Tuning an antibody against a putative Se/S carrier protein

The surface this antibody covers is mostly helix, mixing hydrophobic side chains with exposed arginines, and it takes in a short loop and a little strand. It belongs to a putative Se/S carrier protein-like domain-containing protein from a Coriobacteriales bacterium. Every structure and binding outcome here is computed, not measured.

Target: MTNFYVLFESHTYGMALYRYCRDRNICVRISPTPRAASVCCGMSLLVSPEDIEAVRKCIEESGIAVLKVVELPQQINPKRDIYC

Starting antibody Fv: VH: EVQLQESGPSLVKPSQTLSLTCSVTGDSVTSALWSWIRKFPGNKLEYMGYIFYDGSTEYHPSLKSRISITRDTSKNQYYLQLNSVTTEDTATYYCARDGSDYWGQGTSVTVSS VL: DIVLTQSPATLSVTPGDSVSLSCRASQSVSSILHWYQQKSHESPRLLIKYASESVSGIPSRFSGSGSGTDFTLSINSVETEDFGMYFCQQDLSSPWTFGGGTKLEIK

This is the structural model for those sequences.
Amino acid sequence: MTNFYVLFESHTYGMALYRYCRDRNICVRISPTPRAASVCCGMSLLVSPEDIEAVRKCIEESGIAVLKVVELPQQINPKRDIYC
Amino acid sequence: EVQLQESGPSLVKPSQTLSLTCSVTGDSVTSALWSWIRKFPGNKLEYMGYIFYDGSTEYHPSLKSRISITRDTSKNQYYLQLNSVTTEDTATYYCARDGSDYWGQGTSVTVSS
Amino acid sequence: DIVLTQSPATLSVTPGDSVSLSCRASQSVSSILHWYQQKSHESPRLLIKYASESVSGIPSRFSGSGSGTDFTLSINSVETEDFGMYFCQQDLSSPWTFGGGTKLEIK
């Protein structure tokens, strides 16, 4: 089982996309950037496989800068995902 | 429904610290980001800073040497402290959720001797 | 900082007129621009989000358009309750900023 992480250069871009998706009732969760992703911003958006296609469309529509989207094995503390 | 209410003094003397409280109901201060906004005489609006879900903060560059935003999750409140105020800090102060889909009523603060 | 320049500063109209308010950004904000109304002694009220998206509870006479750097708020057939201040706001890039406002007043 895997999840997706949307990665950003800055906290500001991450929050912008978070709000954009939330306003469209698309489930995204704020998450610490996984160690495996090796980027400078400590914030990422955690996205389930069911929702990643919708989130990719939000990225395209909004024009919000995203470093990359990575797919990783599900992490050990899924309760952090309750804010959807 | 989400509700925000500002509280604090309406008059502060120059060089003192302005301290305001935002009381939040209908949502958790840990579930989104929360901001302080002020409106100057003459109708100019300025974001002062934000506190994020994890308690980290980001401040307007012009204020970062004298501003502090904190929270108390057990009271579901967040706070503004603005040090060394001058008459130019006279404004109406608002708390708001996420960039501004919910606003408090605002509290008028005058900085005067 | 992204500067949002609103024009005109004041717009005097008769109820029933249709008007357009301008907001210009110093650099692109994509569609991450919102419009607010603020009447005397009230908190700002969100009118339009993401440049052109309607907001529940807002009369349909309010509409928005634009992307990138040039944005317009349109009010078809202004009503007396529409008089007040209008602000554009971007929250794409920190620090988040508001425009200087347009005052809509009765002629």

H: and L: mark the heavy and light chains, each numbered sequentially, and residues without a prefix are the target's. At the start, the heavy chain covers H11, M15 and I30, the light chain covers T12, Y20, D23 and I64, and both reach R19. Each mutant is built on and compared with the working design, the best so far.

According to the prediction, H:F52D with L:D91T makes the binder no better or worse at holding the target. Aspartate in CDR-H2 gives up the phenylalanine's packing on H11 and M15. Threonine in CDR-L3 loses the salt bridge to R19 but keeps the backbone hydrogen bond. A new backbone bond from L:S31 to S62 may offset some losses. Neither mutation is kept.

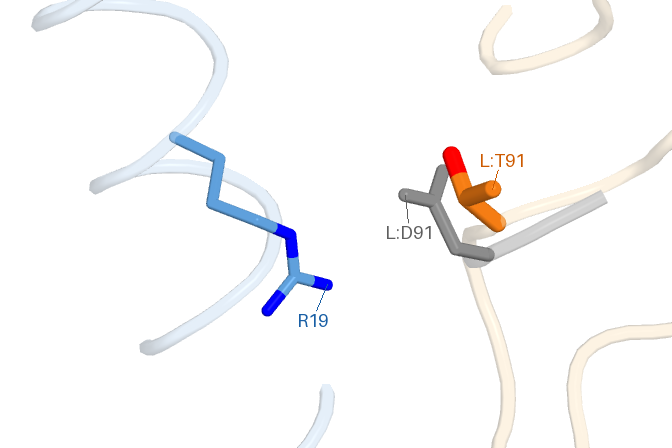
L:D91T beside R19, with the old side chain gray, the new one orange and the target blue. Throughout, dashed lines are the polar contacts of just the one model drawn; some don't hold up in repeat predictions, and the text doesn't count them.

For predicted binding, H:A32D is inconsequential. The CDR-H1 alanine only grazes R22, while aspartate forms a salt bridge with it. Since H:D98 already pairs with R22, a second acid may add little. The working design stays put.

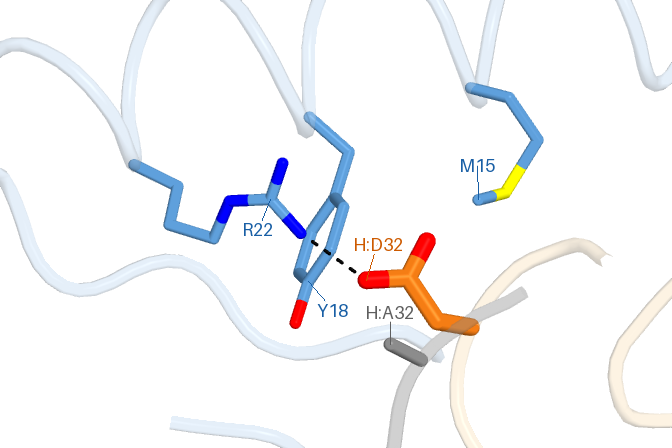
H:A32D with M15, Y18 and R22.

Checked in silico, H:A32D with H:D98I and L:W96F looks like an upgrade. H:D32 takes over the R22 salt bridge, while isoleucine in CDR-H3 still packs on R19, whose long stem suits a hydrophobic neighbor. In CDR-L3, the tryptophan lay against R19, and the smaller phenylalanine rests on T12. H:A32D did nothing alone, so the gain seems to need at least one of its companions. All three enter the working design.

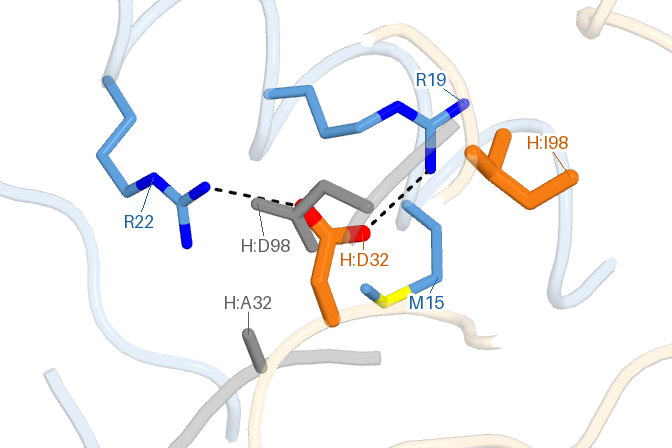
H:D98I and H:A32D with M15, R19 and R22.

Bearing L:L92F, the binder is predicted to bind less strongly. This CDR-L3 leucine packs on Y13 and I64, and its backbone hydrogen-bonds to T12. Phenylalanine trades all that for contact with G63, and neighboring L:D91 loses its backbone bond to R19. The rigid ring probably fits poorly here, and it is dropped.

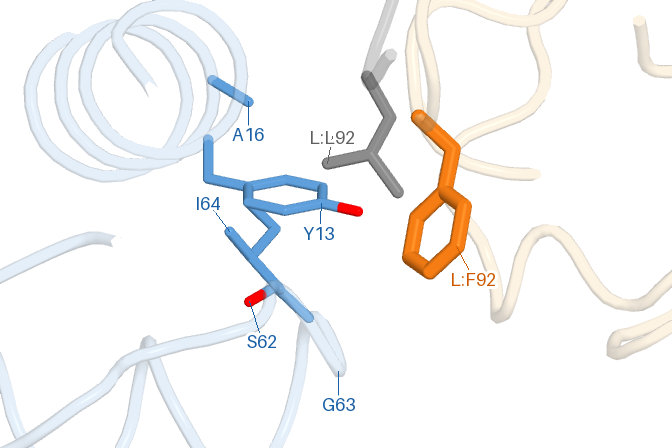
L:L92F with Y13, A16, S62, G63 and I64.

The model says L:I32S makes the binder far worse at holding the target. The CDR-L1 isoleucine packs against I64, which serine hardly reaches. A small polar group likely leaves this hydrophobic spot poorly covered, so isoleucine stays.

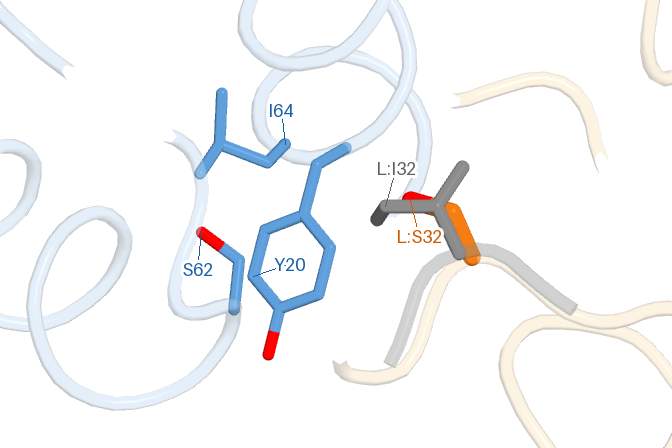
L:I32S with Y20, S62 and I64.

L:S93A makes no real difference to computed binding. Serine and alanine both just brush T12 and Y13 from CDR-L3, suggesting that the hydroxyl contributes little. The mutation is not kept.

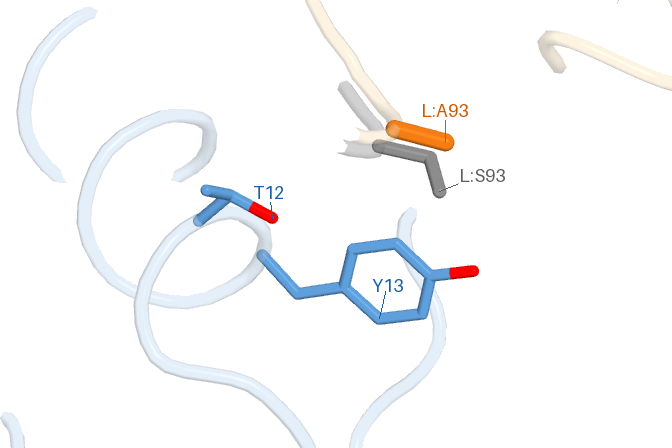
L:S93A with T12 and Y13.

In silico, L:S93E looks like a wash. Glutamate reaches farther than serine, packing on Y13 and hydrogen-bonding to it. Stripping water from a charged group may cost as much as the bond returns. Serine remains.

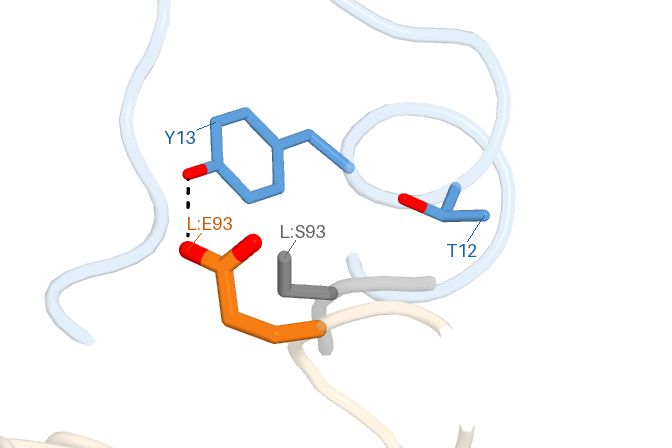
L:S93E with T12 and Y13.

With H:L33F, L:D91S and L:L92I, the binder is expected to bind less strongly. The CDR-H1 phenylalanine extends leucine's contact with M15 to Y18, I30 and M43. But L:S91 loses both bonds to R19, and L:I92 keeps I64 while letting go of T12 and Y13. The pose shifts, and H:D32 parts from R22. Extra packing apparently cannot cover these losses, and the trio is discarded.

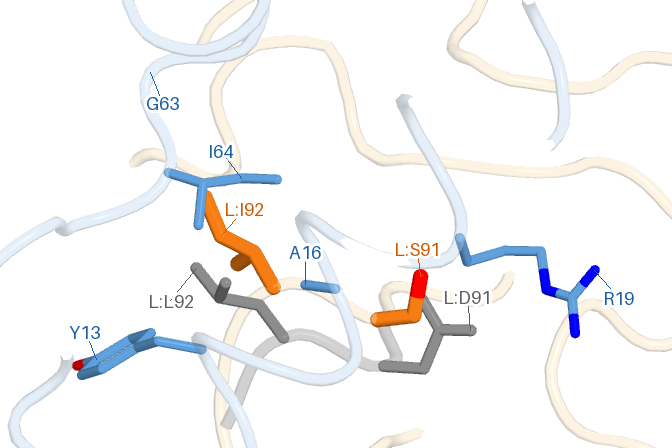
L:L92I and L:D91S with Y13, A16, R19, G63 and I64.

According to the prediction, L:I32Q with L:F96Q leaves the binder far worse at holding the target. Polar amides replace the hydrophobic side chains that sat on I64 and T12. The model finds no reliable pose, so there are no new contacts to read. The result echoes L:I32S, though either mutation could be responsible. Both are rejected.

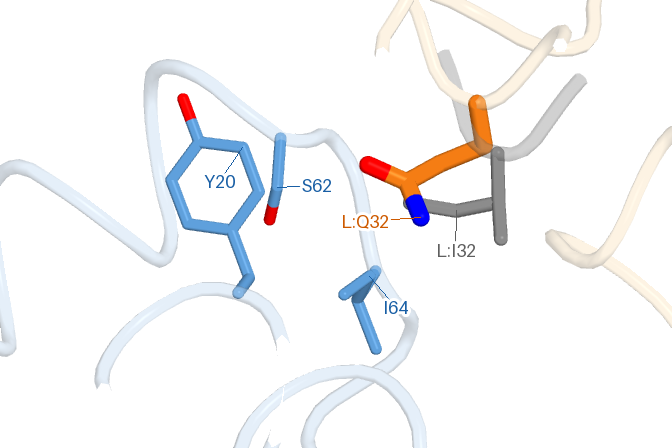
L:I32Q with Y20, S62 and I64.

For modelled binding, L:S31A with L:Y50F is beneficial. In CDR-L1, a serine that skimmed E61 and S62 becomes an alanine that packs on S62 and bonds to it backbone to backbone. In CDR-L2, phenylalanine keeps tyrosine's packing on Y20 and D23 without the hydrogen bond to D23. Framework residue L:K49 now touches D23, though acidic L:E53 also comes close to it. Snugger packing may explain the gain, and the pair joins the working design with the credit shared.

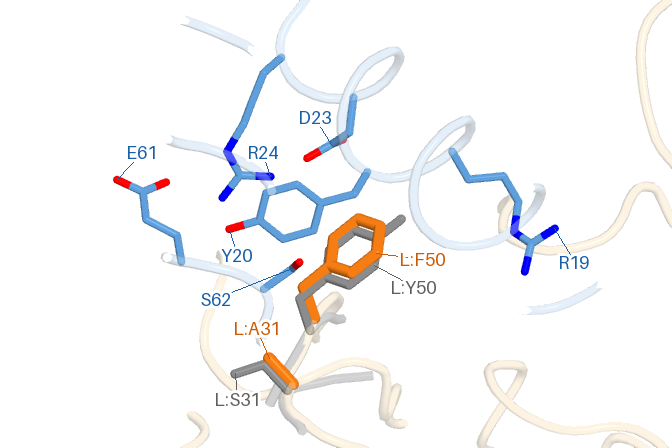
L:Y50F and L:S31A with R19, Y20, D23, R24, E61 and S62.

Checked computationally, L:F50L with L:S94V looks like a major downgrade. The pose shifts, and leucine lands on T12 and Y13, away from the ring's partners Y20 and D23. Valine in CDR-L3 loses serine's faint touch on T12. The aromatic ring may help seat the light chain, though it is not tested alone. Neither mutation is kept.

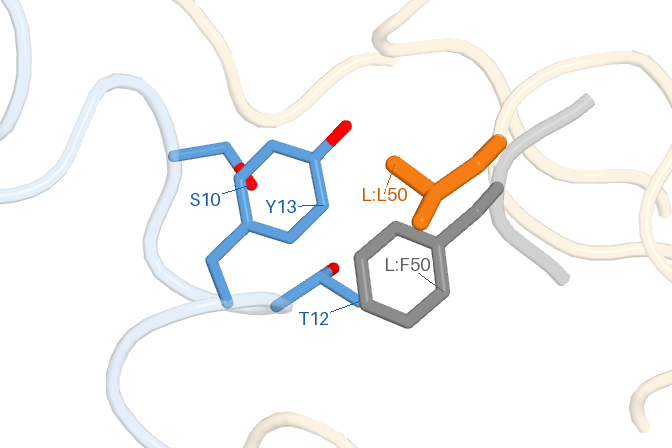
L:F50L with S10, T12 and Y13, the old binder laid onto the new pose.

Carrying H:Y53R and H:G99K, the binder is predicted to bind far less strongly. The CDR-H2 tyrosine packed on M15 and I30, and the CDR-H3 glycine sat at the edge of R19. The antibody now adopts a different pose, with arginine pairing with E60 and lysine bonding to the S62 backbone. Two long cations plausibly clash with a site that already presents arginines. Both are dropped.

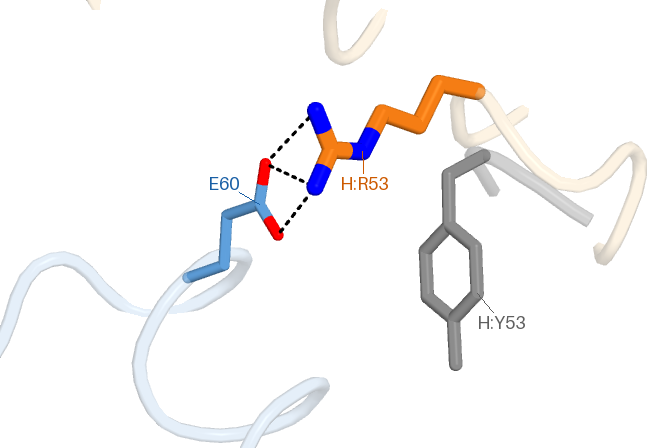
H:Y53R with E60, the old binder laid onto the new pose.

The prediction has L:D91F with L:S93K making the binder far worse at holding the target. Phenylalanine packs on M15 and A16 in place of aspartate's two bonds to R19, lysine just skims T12 where serine brushed T12 and Y13, and the pose shifts. Position L:93 tolerated earlier changes, so suspicion falls on L:D91F, although the added positive charge could also hurt. The working design is unchanged.

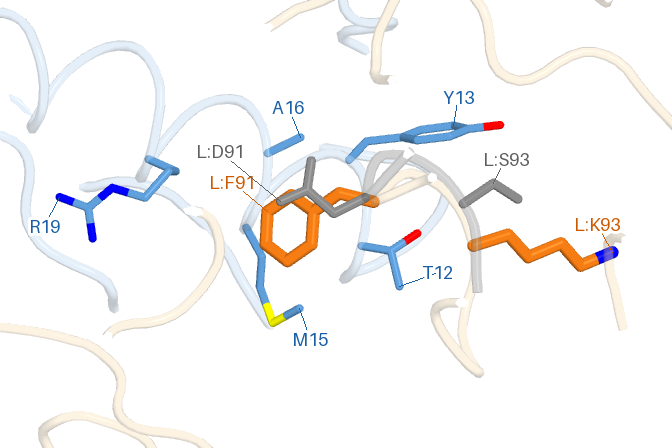
L:D91F and L:S93K with T12, Y13, M15, A16 and R19.

L:S30G is beneficial for predicted binding. The CDR-L1 serine packed on G63 and hydrogen-bonded to its backbone, whereas glycine only grazes S62 and G63. Across the interface, H:Y53 gains packing and a hydrogen bond with H11. The local contacts don't explain the gain, but a more flexible loop may let the antibody settle better. Glycine is kept.

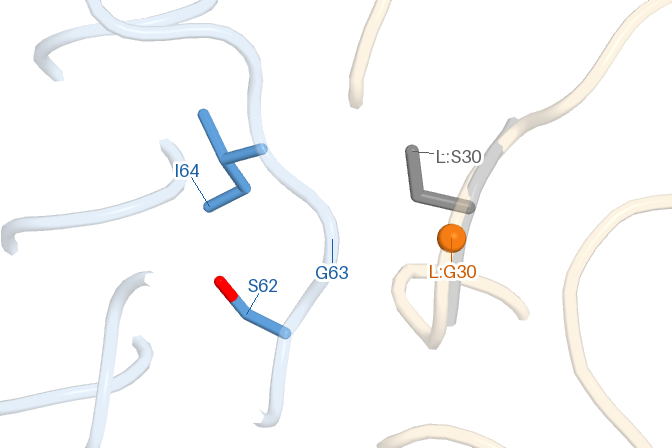
L:S30G with S62, G63 and I64.

In silico, H:T30N with H:E58Q and L:I32L looks like a downgrade. Position H:30 has no lasting contact either way, and H:58 remains peripheral, near T12. Leucine keeps isoleucine's contact with I64 and adds A16, but H:D32 loses its packing and salt bridge with R19, and L:L92 its backbone bond to T12. The altered shape may nudge the interface, though no mutation is isolated. None is kept.

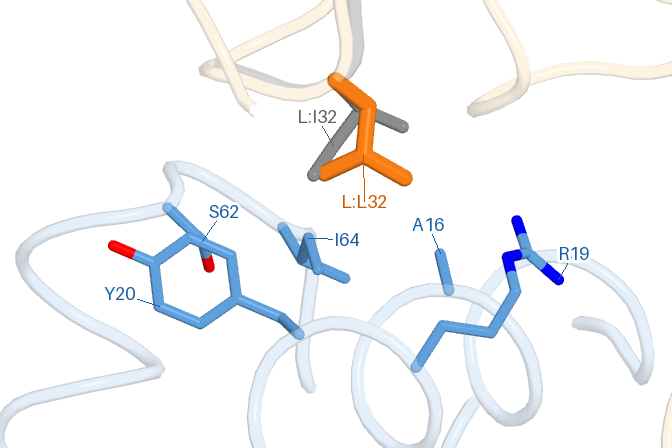
L:I32L with A16, R19, Y20, S62 and I64.

The best design overall carries H:A32D, H:D98I, L:S30G, L:S31A, L:Y50F and L:W96F. It is predicted to bind far better than the start, with a confidently modelled interface.

Final design: VH: EVQLQESGPSLVKPSQTLSLTCSVTGDSVTSDLWSWIRKFPGNKLEYMGYIFYDGSTEYHPSLKSRISITRDTSKNQYYLQLNSVTTEDTATYYCARIGSDYWGQGTSVTVSS VL: DIVLTQSPATLSVTPGDSVSLSCRASQSVGAILHWYQQKSHESPRLLIKFASESVSGIPSRFSGSGSGTDFTLSINSVETEDFGMYFCQQDLSSPFTFGGGTKLEIK

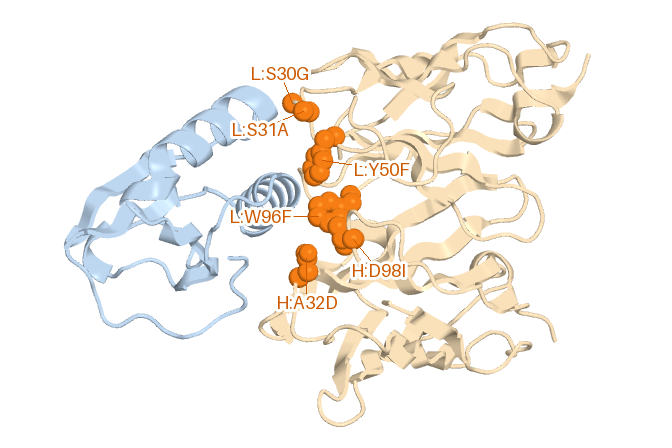
The final complex, with the target pale blue, the binder pale orange and the side chains that differ from the start as orange spheres.

The predictions favor a binder that meets this target's arginines with acids and covers the surrounding surface with well-fitted hydrophobic groups. H:D32 pairs with R19 and R22, and L:D91 with R19, although one mutant tolerates threonine there with the backbone bond intact. L:E53 and L:K49 add salt bridges to R24 and D23. The clearest packing preferences are isoleucine at L:32 against I64 and leucine at L:92 against Y13 and I64. The best design also places aromatic rings at L:50 over Y20, L:96 over T12 and H:53 over H11, M15 and I30, with small residues at L:30 and L:31 beside the S62 and G63 backbone.

The predictions argue against polar residues at L:32 and a ring at L:92. On the weaker evidence of combined mutations, they also disfavor bulk at L:91, loss of the L:50 ring and added positive charge in the heavy-chain loops. New contacts seem worth little when they displace the ones that hold the pose.